# Reading a nanobody interface on a Knr4/Smi1-like domain

## The two partners

The target is a Knr4/Smi1-like domain-containing protein from Paenibacillus; the sequence shown may be one domain of it. The binder is a nanobody, a single antibody domain that meets its target mainly through three loops, CDR1, CDR2 and CDR3. Both chains are numbered sequentially, not by an antibody scheme.

Target sequence: MEVTNVHIAALEKALNVKFPSKYSEEMEYISKKISSGNKLVLNNGEDSISIKRVLDMDCEKEESIFQVYTEFRDLMKDGSIPIVNAGYDDYICLYFIDRKLPPKVILWCYERSFESIDYAIFPLAETFEEFIDRIEQVDV

Starting nanobody: QVQLQESGGGLVQAGGSLRLSCVASGRIDDSYPMVWFRQAPGKERKFVAAITSRGTGYAESVKGRFTISRDNAKNTVHLQMNSLKPEDTAVYYCHSRNRETRESYWGKGTQVTVSS

Modelled complex:
């Protein structure tokens, strides 16, 4: 069932995109795990990418999806919506090649974007569901 | 805390030059990216140029005409703007961001007006 979350509805209207159907459920779960002290990573073969903070869905919050998007949109590839901070100024983004289709998932690196937008982008997953399935807790 | 203050804006004829300065107060080192953005009336803010520890980058529209440089002794970043066009008219903002806290610091901007 599509979530009737008022914040997601507002984001979809403001950004002209449709978020994955289980987006708020999945990301709220991940955010709760992080706030409880768990360290999470995205398994990316030999390397892993930190999942440091889930961006808030409420457009009014600092460091929210909307706030980060509006601050950096000129340096991101069109169709990129930041959803997770991966440490420092690197963000995991939903990437909508076609706004009528489900997004891919990419990593966007702020400082690399000064050279060119394409240099700043790294493919992570072909679907949001694949991205979620590859998130792991780090044992210490 | 970092505070940024721009100066050097003004009115200039097309084809002319201006040199903008951005002075940072507080602790600054080479690891802080220093970035110029500009915003024309009724338009979105756009990237202009950046200087980092790895080098410089420029928006395509200013490449070859604008040069960013850093004077670490004075905690200052400069934007040399040559061959100015009416399309360069905007408020120019200096920007930096703390890598660890992700706090953004913006200057109040300096107006550049290029007349034909």
């Amino acid at each position: 069932m599509e979530v009737t979350n008022v914040h997601i509805a507002a984001l979809e209207k403001a950004l002209n995109v449709k978020f994955p159907s289980k987006y708020s459920e999945e990301m709220e779960y991940i955010s709760k795990k992080i706030s409880s002290g768990n360290k999470l990573v995205l398994n990316n073969g030999e390397d892993s990418i930190s999942i440091k903070r889930v961006l808030d869905m409420d457009c009014e919050k600092e460091e929210s999806i909307f706030q980060v998007y509006t601050e950096f949109r000129d340096l991101m590839k069109d169709g990129s919506i930041p959803i997770v901070n991966a440490g420092y100024d690197d963000y995991i983004c939903l990437y909508f090649i076609d706004r009528k289709l489900p997004p891919k998932v990419i990593l966007w690196c702020y400082e690399r974007s000064f050279e060119s937008i394409d240099y700043a982008i790294f493919p992570l997953a072909e679907t949001f569901e694949e991205f979620i399935d590859r998130i792991e807790q780090v044992d210490v | 805390q970092v505070q940024l203050q721009e100066s050097g804006g003004g009115l200039v004829q097309a084809g002319g030059s201006l040199r903008l300065s951005c002075v940072a107060s507080g602790r600054i080192d080479d690891s802080y990216p220093m970035v110029w953005f500009r915003q024309a009336p009724g338009k979105e803010r756009k990237f202009v140029a950046a200087i980092t520890s790895r080098g410089t980058g420029y928006a395509e529209s200013v490449k070859g005409r604008f040069t960013i440089s850093r004077d670490n002794a004075k905690n200052t970043v400069h934007l040399q703007m040559n061959s100015l066009k009416p399309e360069d008219t905007a408020v120019y903002y200096c920007h930096s961001r703390n890598r660890e806290t992700r706090e953004s610091y913006w200057g109040k901007g300096t107006q550049v007006t290029v007349s034909s």

Every structure here, and every change in binding, is predicted rather than measured.

## The site before any replacement

The modelled site on the target is rich in acids: Glu63, Glu71, Asp74, Asp89, Glu111 and Glu115. Among them lie aromatic residues, Phe72, Tyr88, Tyr91, Tyr110 and Phe114, and two arginines, Arg53 and Arg112.

In the starting nanobody, CDR3 brings three arginines. Arg97 forms salt bridges with the target's Glu63, Glu71 and Asp89, and hydrogen-bonds to Tyr91. Arg99 pairs with Glu111 and packs against Tyr88. Arg102 pairs with Glu63 but sits near the target's Arg53, a like charge. Ser104 hydrogen-bonds to Glu71. Pro33 and Val35 of CDR1, Ala50 and Thr52 of CDR2, and the framework's Phe47 all lie against Phe114. Framework residues Glu44 and Lys46 pair with Arg73 and Asp74.

Each question below compares a design with the running best, which at first is the starting nanobody.

## CDR3, the arginine-rich loop

Can you tell me, please, whether binding to the target gets worse or better with the p.Arg99Ile variant?

Prediction: Worse, most likely. The running best stays as it was. Arg99 packs on the target's Tyr88 and forms a salt bridge with Glu111; Ile99 has only a marginal contact with Asp89. A likely reason is that isoleucine carries no charge with which to answer Glu111.

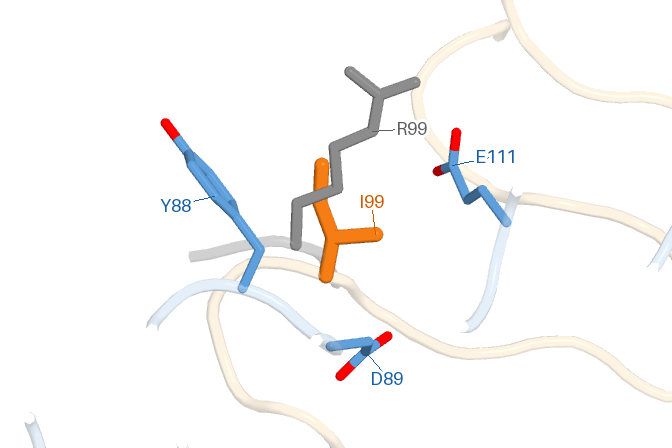
Close-up of p.Arg99Ile, with the old side chain gray, the new one orange, and the target's Tyr88, Asp89 and Glu111 blue. Only one of the repeated predictions is pictured each time, with dashes for its possible hydrogen bonds; the description keeps to bonds found in a majority of the models.

Does p.Arg97Pro + p.Arg102Met + p.Ser104Ala weaken or strengthen binding to the target?

Prediction: Weakens it, by a large margin. The running best is kept. The three original residues make salt bridges with Glu63, Glu71 and Asp89 and hydrogen bonds to Tyr91 and Glu71. The model cannot place the new design reliably, so its contacts can't be read. The replacements remove two positive charges facing acids, which may contribute, but the trio doesn't show which change matters most.

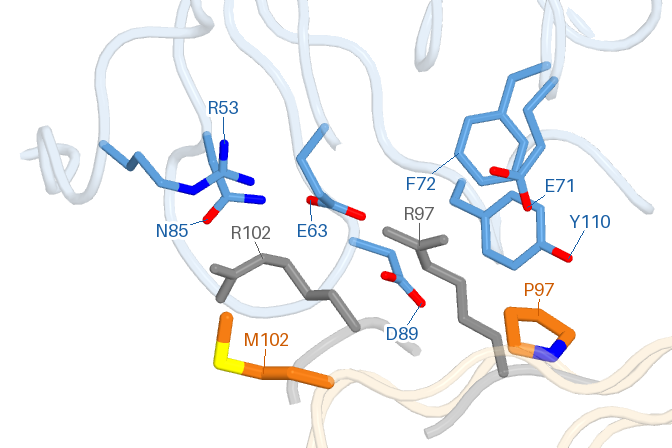
Close-up of p.Arg97Pro and p.Arg102Met, laid onto the earlier design's pose, near the target's Glu63, Glu71 and Asp89.

I am working through a panel of designs and would really appreciate your view: does p.Arg97Asn + p.Arg99Ser + p.Arg102Lys make the binder stick better to the target?

Prediction: No, it makes binding much worse. Nothing is carried forward. All three arginines have acidic partners in the running best: Glu63, Glu71 and Asp89 for Arg97, Glu111 for Arg99, and Glu63 for Arg102. Lys102 keeps its charge, while Asn97 and Ser99 are neutral, so lost charge pairing is a reasonable suspicion. No dependable pose emerges to test it, and the three effects can't be separated.

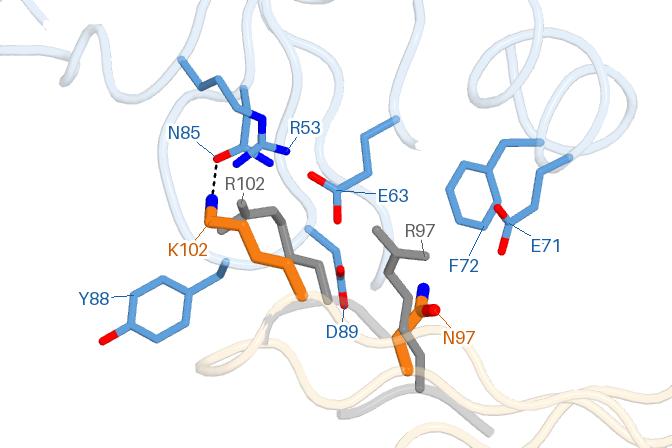
Close-up of p.Arg97Asn and p.Arg102Lys, with the target's Glu63, Glu71, Tyr88 and Asp89.

Can you tell me whether binding gets worse or better with p.Val35Leu + p.Arg97Tyr + p.Arg102Tyr?

Prediction: Much worse, most likely. The running best is unchanged. Val35 packs on the target's Phe114, and leucine is a similar, slightly larger greasy residue. The two tyrosines are a bigger shift: they offer aromatic rings where charged arginines met Glu63, Glu71 and Asp89. That loss of charge may matter, but the model gives no reliable new contacts, and the blame can't be shared out.

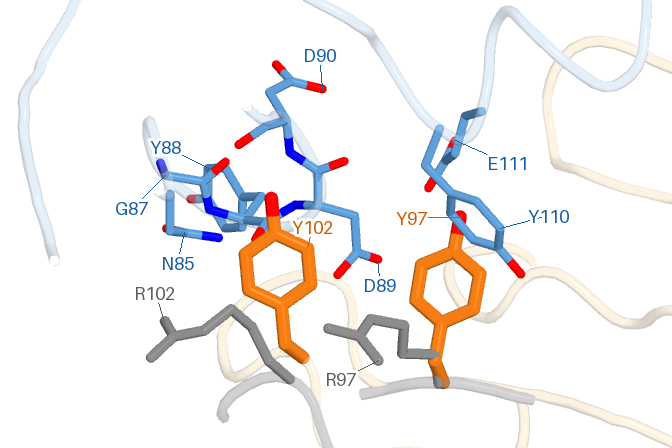
Close-up of p.Arg97Tyr and p.Arg102Tyr, laid onto the earlier design's pose, near the target's Tyr88, Asp89 and Tyr110.

Does p.Gly57Ile + p.Arg99Tyr + p.Arg102Glu weaken or strengthen binding?

Prediction: Weakens it greatly. None of the three replacements is kept. Gly57, in CDR2, has only a slight contact with Phe114. Arg99 and Arg102 pair with Glu111 and Glu63. Glu102 reverses the charge beside the target's Glu63, which plausibly repels, although Arg53 is also close. The new interface is too uncertain to describe, and no single replacement can be held responsible.

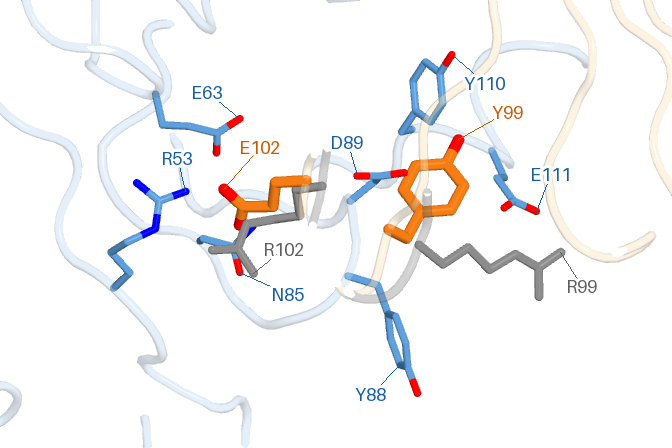
Close-up of p.Arg99Tyr and p.Arg102Glu, laid onto the earlier design's pose, near the target's Arg53, Glu63, Tyr88 and Glu111.

Here is a single replacement from the same panel: does p.Arg97His make the binder stick better to the target?

Prediction: No, it makes binding far worse. Arg97 therefore stays in the running best. It holds salt bridges with three target acids, Glu63, Glu71 and Asp89, packs on Phe72 and hydrogen-bonds to Tyr91. Histidine is shorter and usually mostly uncharged near neutral pH, so it probably can't replace that network. The model offers no firm position for His97.

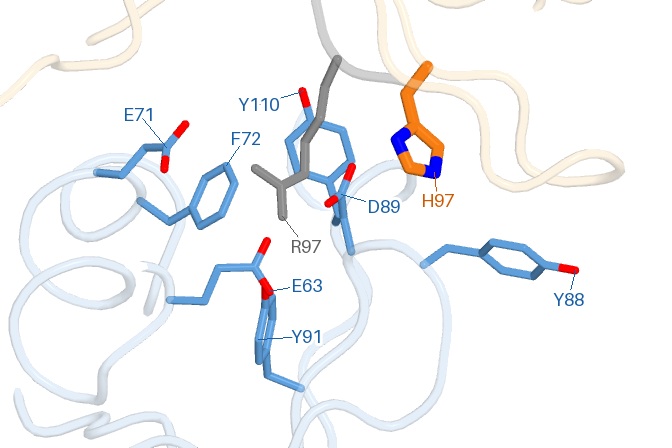
Close-up of p.Arg97His, with the target's Glu63, Glu71, Phe72, Asp89 and Tyr91.

Can you tell me whether binding gets worse or better with p.Glu100Asp?

Prediction: Most likely neither. The replacement isn't adopted. Glu100 only grazes the target's Tyr88, and Asp100 has no lasting contact. Elsewhere, the binder's Phe37 gains packing on Asp74 and Leu75, while Lys46 loses its packing and salt bridge with Asp74. The steady result fits a small change, with the acid retained, at a position that contributes little.

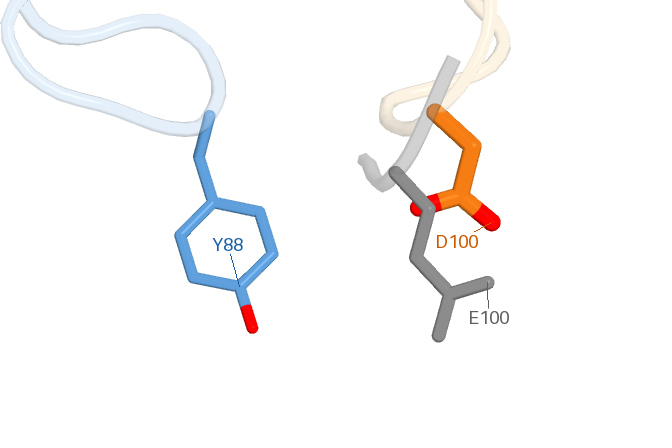
Close-up of p.Glu100Asp, with the target's Tyr88.

## CDR1 and CDR2 around Phe114

Does p.Tyr32Asn weaken or strengthen binding to the target?

Prediction: Strengthens it. Asn32 is carried forward, and this design becomes the running best. Neither Tyr32 nor Asn32 has a steady contact with the target. The recorded gain is next door, where Pro33 now packs on Glu111 as well as Phe114. An indirect effect through CDR1 is possible, but the contacts don't fully explain the improvement.

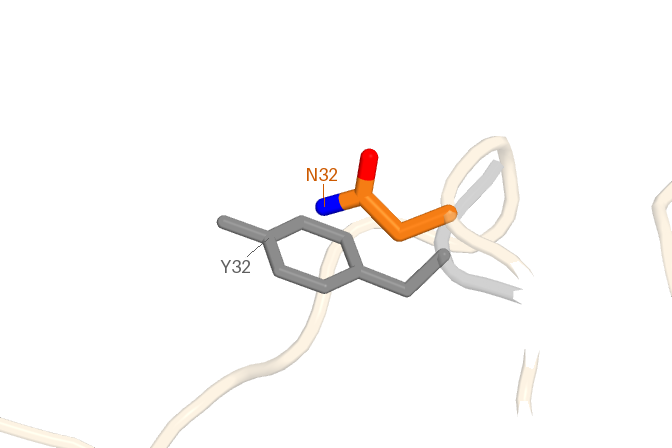
Close-up of p.Tyr32Asn, where no target residue is close enough to be drawn.

What is your view of p.Pro33Ser: does it make the binder stick better?

Prediction: No, it makes binding much worse. Pro33 remains. Proline packs on the target's Glu111 and Phe114; Ser33 packs on Tyr110 instead. There are gains elsewhere: Arg45 hydrogen-bonds to the backbone of Thr70, Ser53 hydrogen-bonds to Glu111, and Arg54 packs on Glu111. Packing by Glu44 on Arg73, Glu100 on Tyr88 and Arg102 on Asn85 disappears. Serine is small and polar, probably a poor substitute beside an aromatic ring.

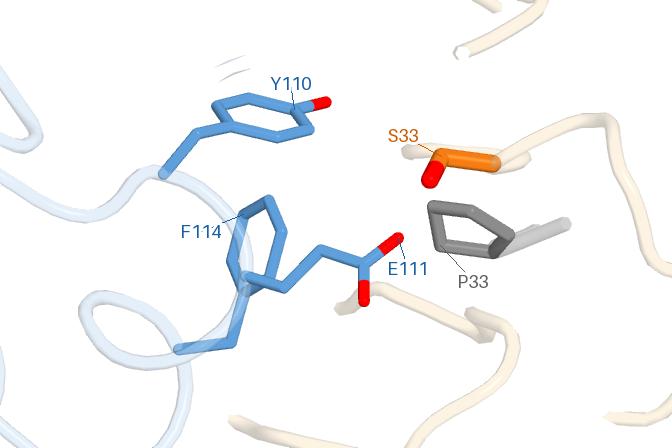
Close-up of p.Pro33Ser, with the target's Tyr110, Glu111 and Phe114.

Can you tell me whether binding gets worse or better with p.Tyr58Met?

Prediction: Most likely neither, so Tyr58 stays. This CDR2 residue sits at the edge of the site. Tyrosine has a faint contact with the target's Phe114, and methionine has the same. With so little contact before or after, the steady prediction is unsurprising.

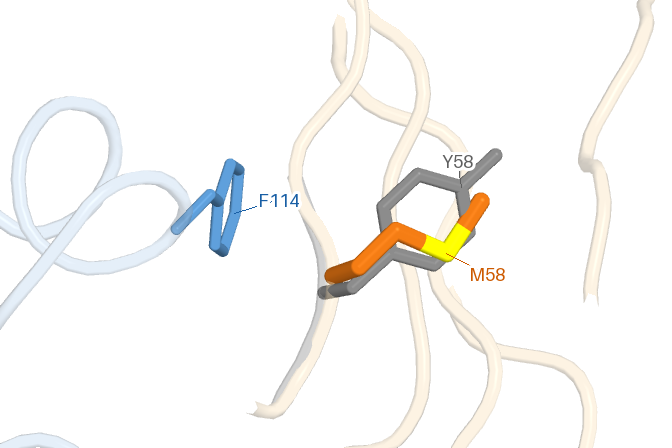
Close-up of p.Tyr58Met, with the target's Phe114.

## CDR3 beside Arg53 and Glu63

Does p.Arg102His weaken or strengthen binding to the target?

Prediction: Strengthens it, by a large margin. His102 joins Asn32 in the new running best. Arg102 pairs with Glu63 and packs on Asn85 and Tyr88, but lies near the target's Arg53. His102 gives up the salt bridge, packs on Glu63 and Tyr88, and hydrogen-bonds to Asp89. Arg54 in CDR2 also gains a salt bridge with Glu111. Less positive charge near Arg53 may ease a repulsion.

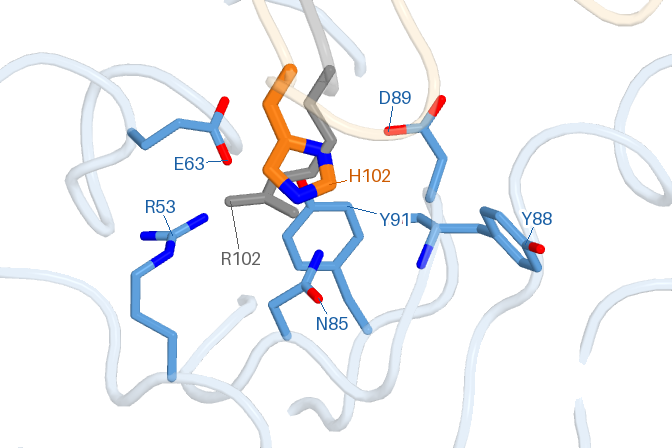
Close-up of p.Arg102His, with the target's Arg53, Glu63, Tyr88 and Asp89.

## CDR1 and CDR3 over Tyr88 and Tyr110

Consider three replacements at once: does p.Ser31Phe + p.Tyr58Gly + p.Arg99Ile make the binder stick better?

Prediction: No, it makes binding worse. The running best keeps its own residues at all three positions. Phe31 touches the target's Glu111 only lightly, as Ser31 does, and Gly58 is as marginal to Phe114 as Tyr58. Ile99 packs on Tyr88, as Arg99 does here. Pro33 loses its packing on Glu111, which may contribute. The contacts don't single out a culprit.

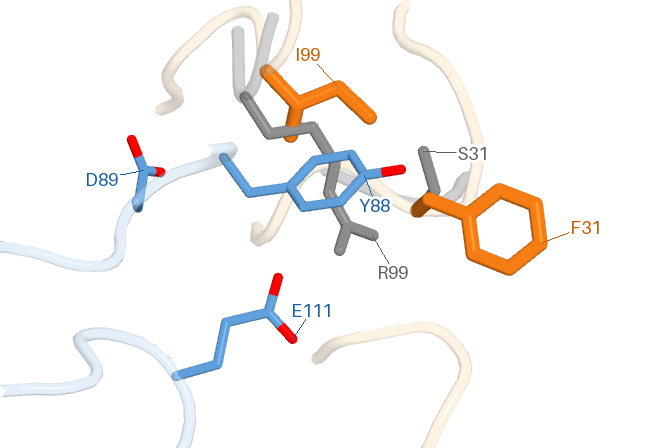
Close-up of p.Ser31Phe and p.Arg99Ile, with the target's Tyr88, Asp89 and Glu111.

Can you tell me whether binding gets worse or better with p.Pro33Val?

Prediction: Most likely neither. Pro33 stays in the running best. Val33 keeps the packing on Glu111 and Phe114 and adds Tyr110. Arg45 gains hydrogen bonds to the backbones of Thr70 and Glu71 and a salt bridge with Asp74, whereas Glu44 loses its packing on Arg73 and Lys46 its packing and salt bridge with Asp74. Exchanging one compact nonpolar residue for another probably preserves the local fit.

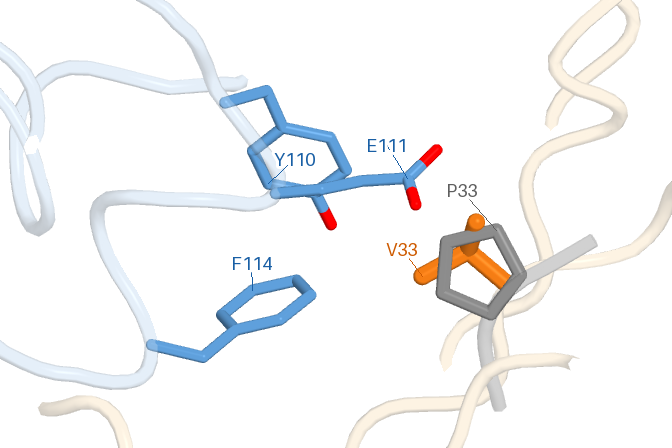
Close-up of p.Pro33Val, with the target's Tyr110, Glu111 and Phe114.

Does p.Ser31Phe + p.Pro33Val + p.Arg99Ile weaken or strengthen binding?

Prediction: Strengthens it. All three are carried forward, joining Asn32 and His102 in the running best. Phe31 now packs on the target's Tyr88, Val33 on Tyr110 and Glu111, and Ile99 on Tyr88, Asp89 and Tyr110. Thr52 gains packing on Glu111, and Ser53 a backbone hydrogen bond to it. In exchange, Glu44 loses Arg73 and ends up near the like-charged Asp74, and Lys46 loses its packing on Asp74. Greasy side chains meeting two tyrosines may explain the gain, which belongs to the trio rather than to any one member.

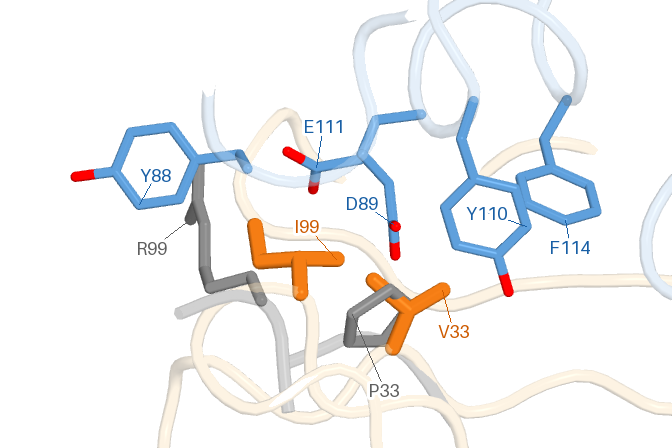
Close-up of p.Pro33Val and p.Arg99Ile, with the target's Tyr88, Asp89, Tyr110, Glu111 and Phe114.

## CDR2 beside Glu111

Next in the panel is p.Ser53Asp: does it make the binder stick better to the target?

Prediction: No, binding stays roughly where it was, and Ser53 is retained. Ser53 hydrogen-bonds to the target's Glu111 through both its backbone and its side chain; Asp53 has no steady contact. An acid facing an acid may explain that loss. Thr52 and Arg54 also stop packing on Glu111, while Val33 gains Phe114, Arg45 gains a hydrogen bond to the backbone of Glu71, and Glu44 is no longer close to Asp74. Why these changes should balance isn't clear from the contacts.

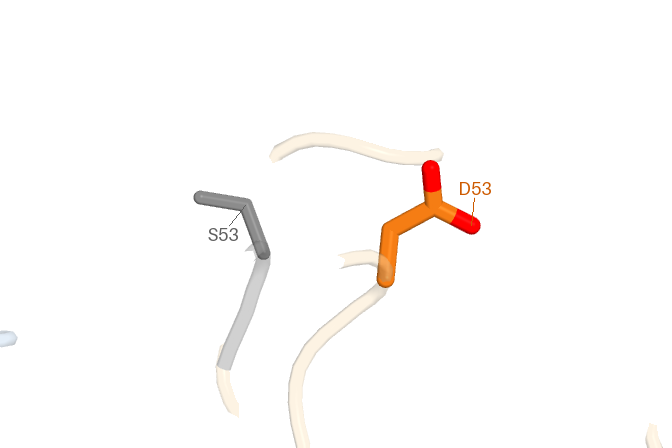
Close-up of p.Ser53Asp, with the old binder laid onto the new pose and no target residue close enough to be drawn.

## CDR3 facing Glu71

Can you tell me whether binding gets worse or better with p.Arg97Asn, now made alone?

Prediction: Much worse, most likely. Arg97 stays. Asn97 still packs on the target's Phe72 and Tyr110 and hydrogen-bonds to Asp89, but the salt bridges with Glu63, Glu71 and Asp89 are gone, as is the hydrogen bond to Tyr91. Ser53 loses both hydrogen bonds to Glu111, and Val33 trades Glu111 for Phe114. Phe37 gains packing on Asp74 and Leu75. The likeliest reason is that asparagine has no charge to offer the acids.

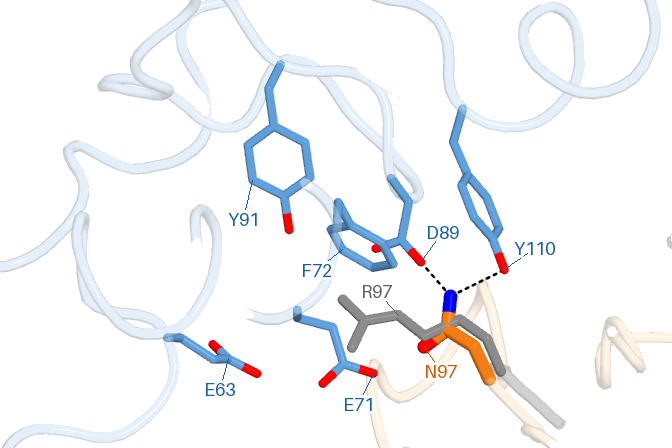
Close-up of p.Arg97Asn, with the target's Glu63, Glu71, Phe72, Asp89, Tyr91 and Tyr110.

Does p.Ser104Met weaken or strengthen binding to the target?

Prediction: Weakens it greatly, so Ser104 is kept. Ser104 hydrogen-bonds to the target's Glu71, whereas Met104 only packs on it. His102 gains a hydrogen bond to Asp89 and Val33 gains Phe114, but Val33 and Thr52 lose packing on Glu111, and Ser53 loses its backbone hydrogen bond there. A bulky, nonpolar side chain is probably a poor match for a charged glutamate.

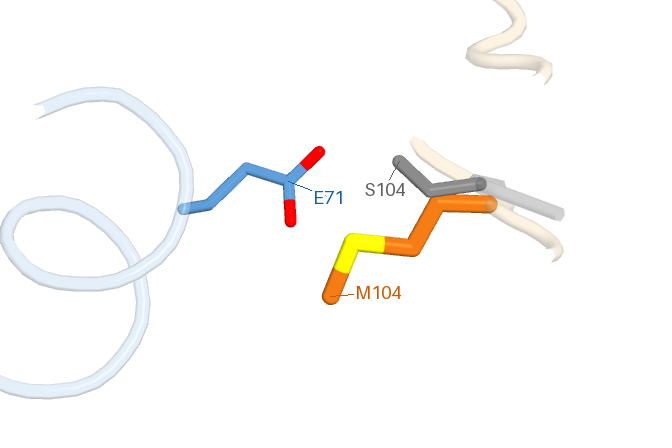
Close-up of p.Ser104Met, with the target's Glu71.

## The overall best design

The best design overall carries p.Ser31Phe + p.Tyr32Asn + p.Pro33Val + p.Arg99Ile + p.Arg102His. It is predicted to bind far better than the starting nanobody, though whether it really binds is unknown.

Best design: QVQLQESGGGLVQAGGSLRLSCVASGRIDDFNVMVWFRQAPGKERKFVAAITSRGTGYAESVKGRFTISRDNAKNTVHLQMNSLKPEDTAVYYCHSRNIETHESYWGKGTQVTVSS

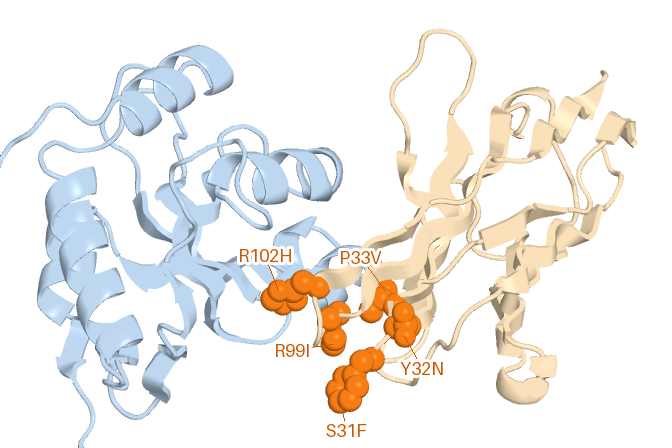
The whole final complex, with the target pale blue, the binder pale orange, and the side chains that differ from the start shown as orange spheres.

## What this target wants from a binder

The predictions favor an arginine at position 97 above all. It reaches Glu63, Glu71 and Asp89 together, and both histidine and asparagine, each tried alone, are predicted to cost a great deal. Proline and tyrosine appear only in poor combinations, so their own effects stay open.

At position 104, they favor a small side chain that can hydrogen-bond to Glu71. Serine does this; methionine alone is strongly disfavored. Alanine was tried only alongside other replacements.

At position 102, histidine is favored over arginine near Arg53 and Glu63. Methionine, lysine, tyrosine and glutamate came only in mixed designs that fared badly, so they can't be ranked individually.

Position 33 favors a compact nonpolar residue near Tyr110, Glu111 and Phe114. Proline and valine are predicted to be about equal; serine is much worse.

Position 99 depends on its surroundings. Isoleucine alone is unfavorable in the starting design, yet it belongs to the favorable trio with Phe31 and Val33, where all three pack on the target. The predictions support that set, not each part.

Asparagine at position 32 is favored without a clear contact to explain it. Positions 53, 58 and 100 tolerate the single replacements tried, so they look like less promising places to seek gains.

In short, the predictions favor keeping positive charge where the acids cluster, polarity at Glu71, and nonpolar packing by the tyrosines and Phe114. They advise against giving up Arg97, placing a bulky greasy residue at 104, or putting serine at 33.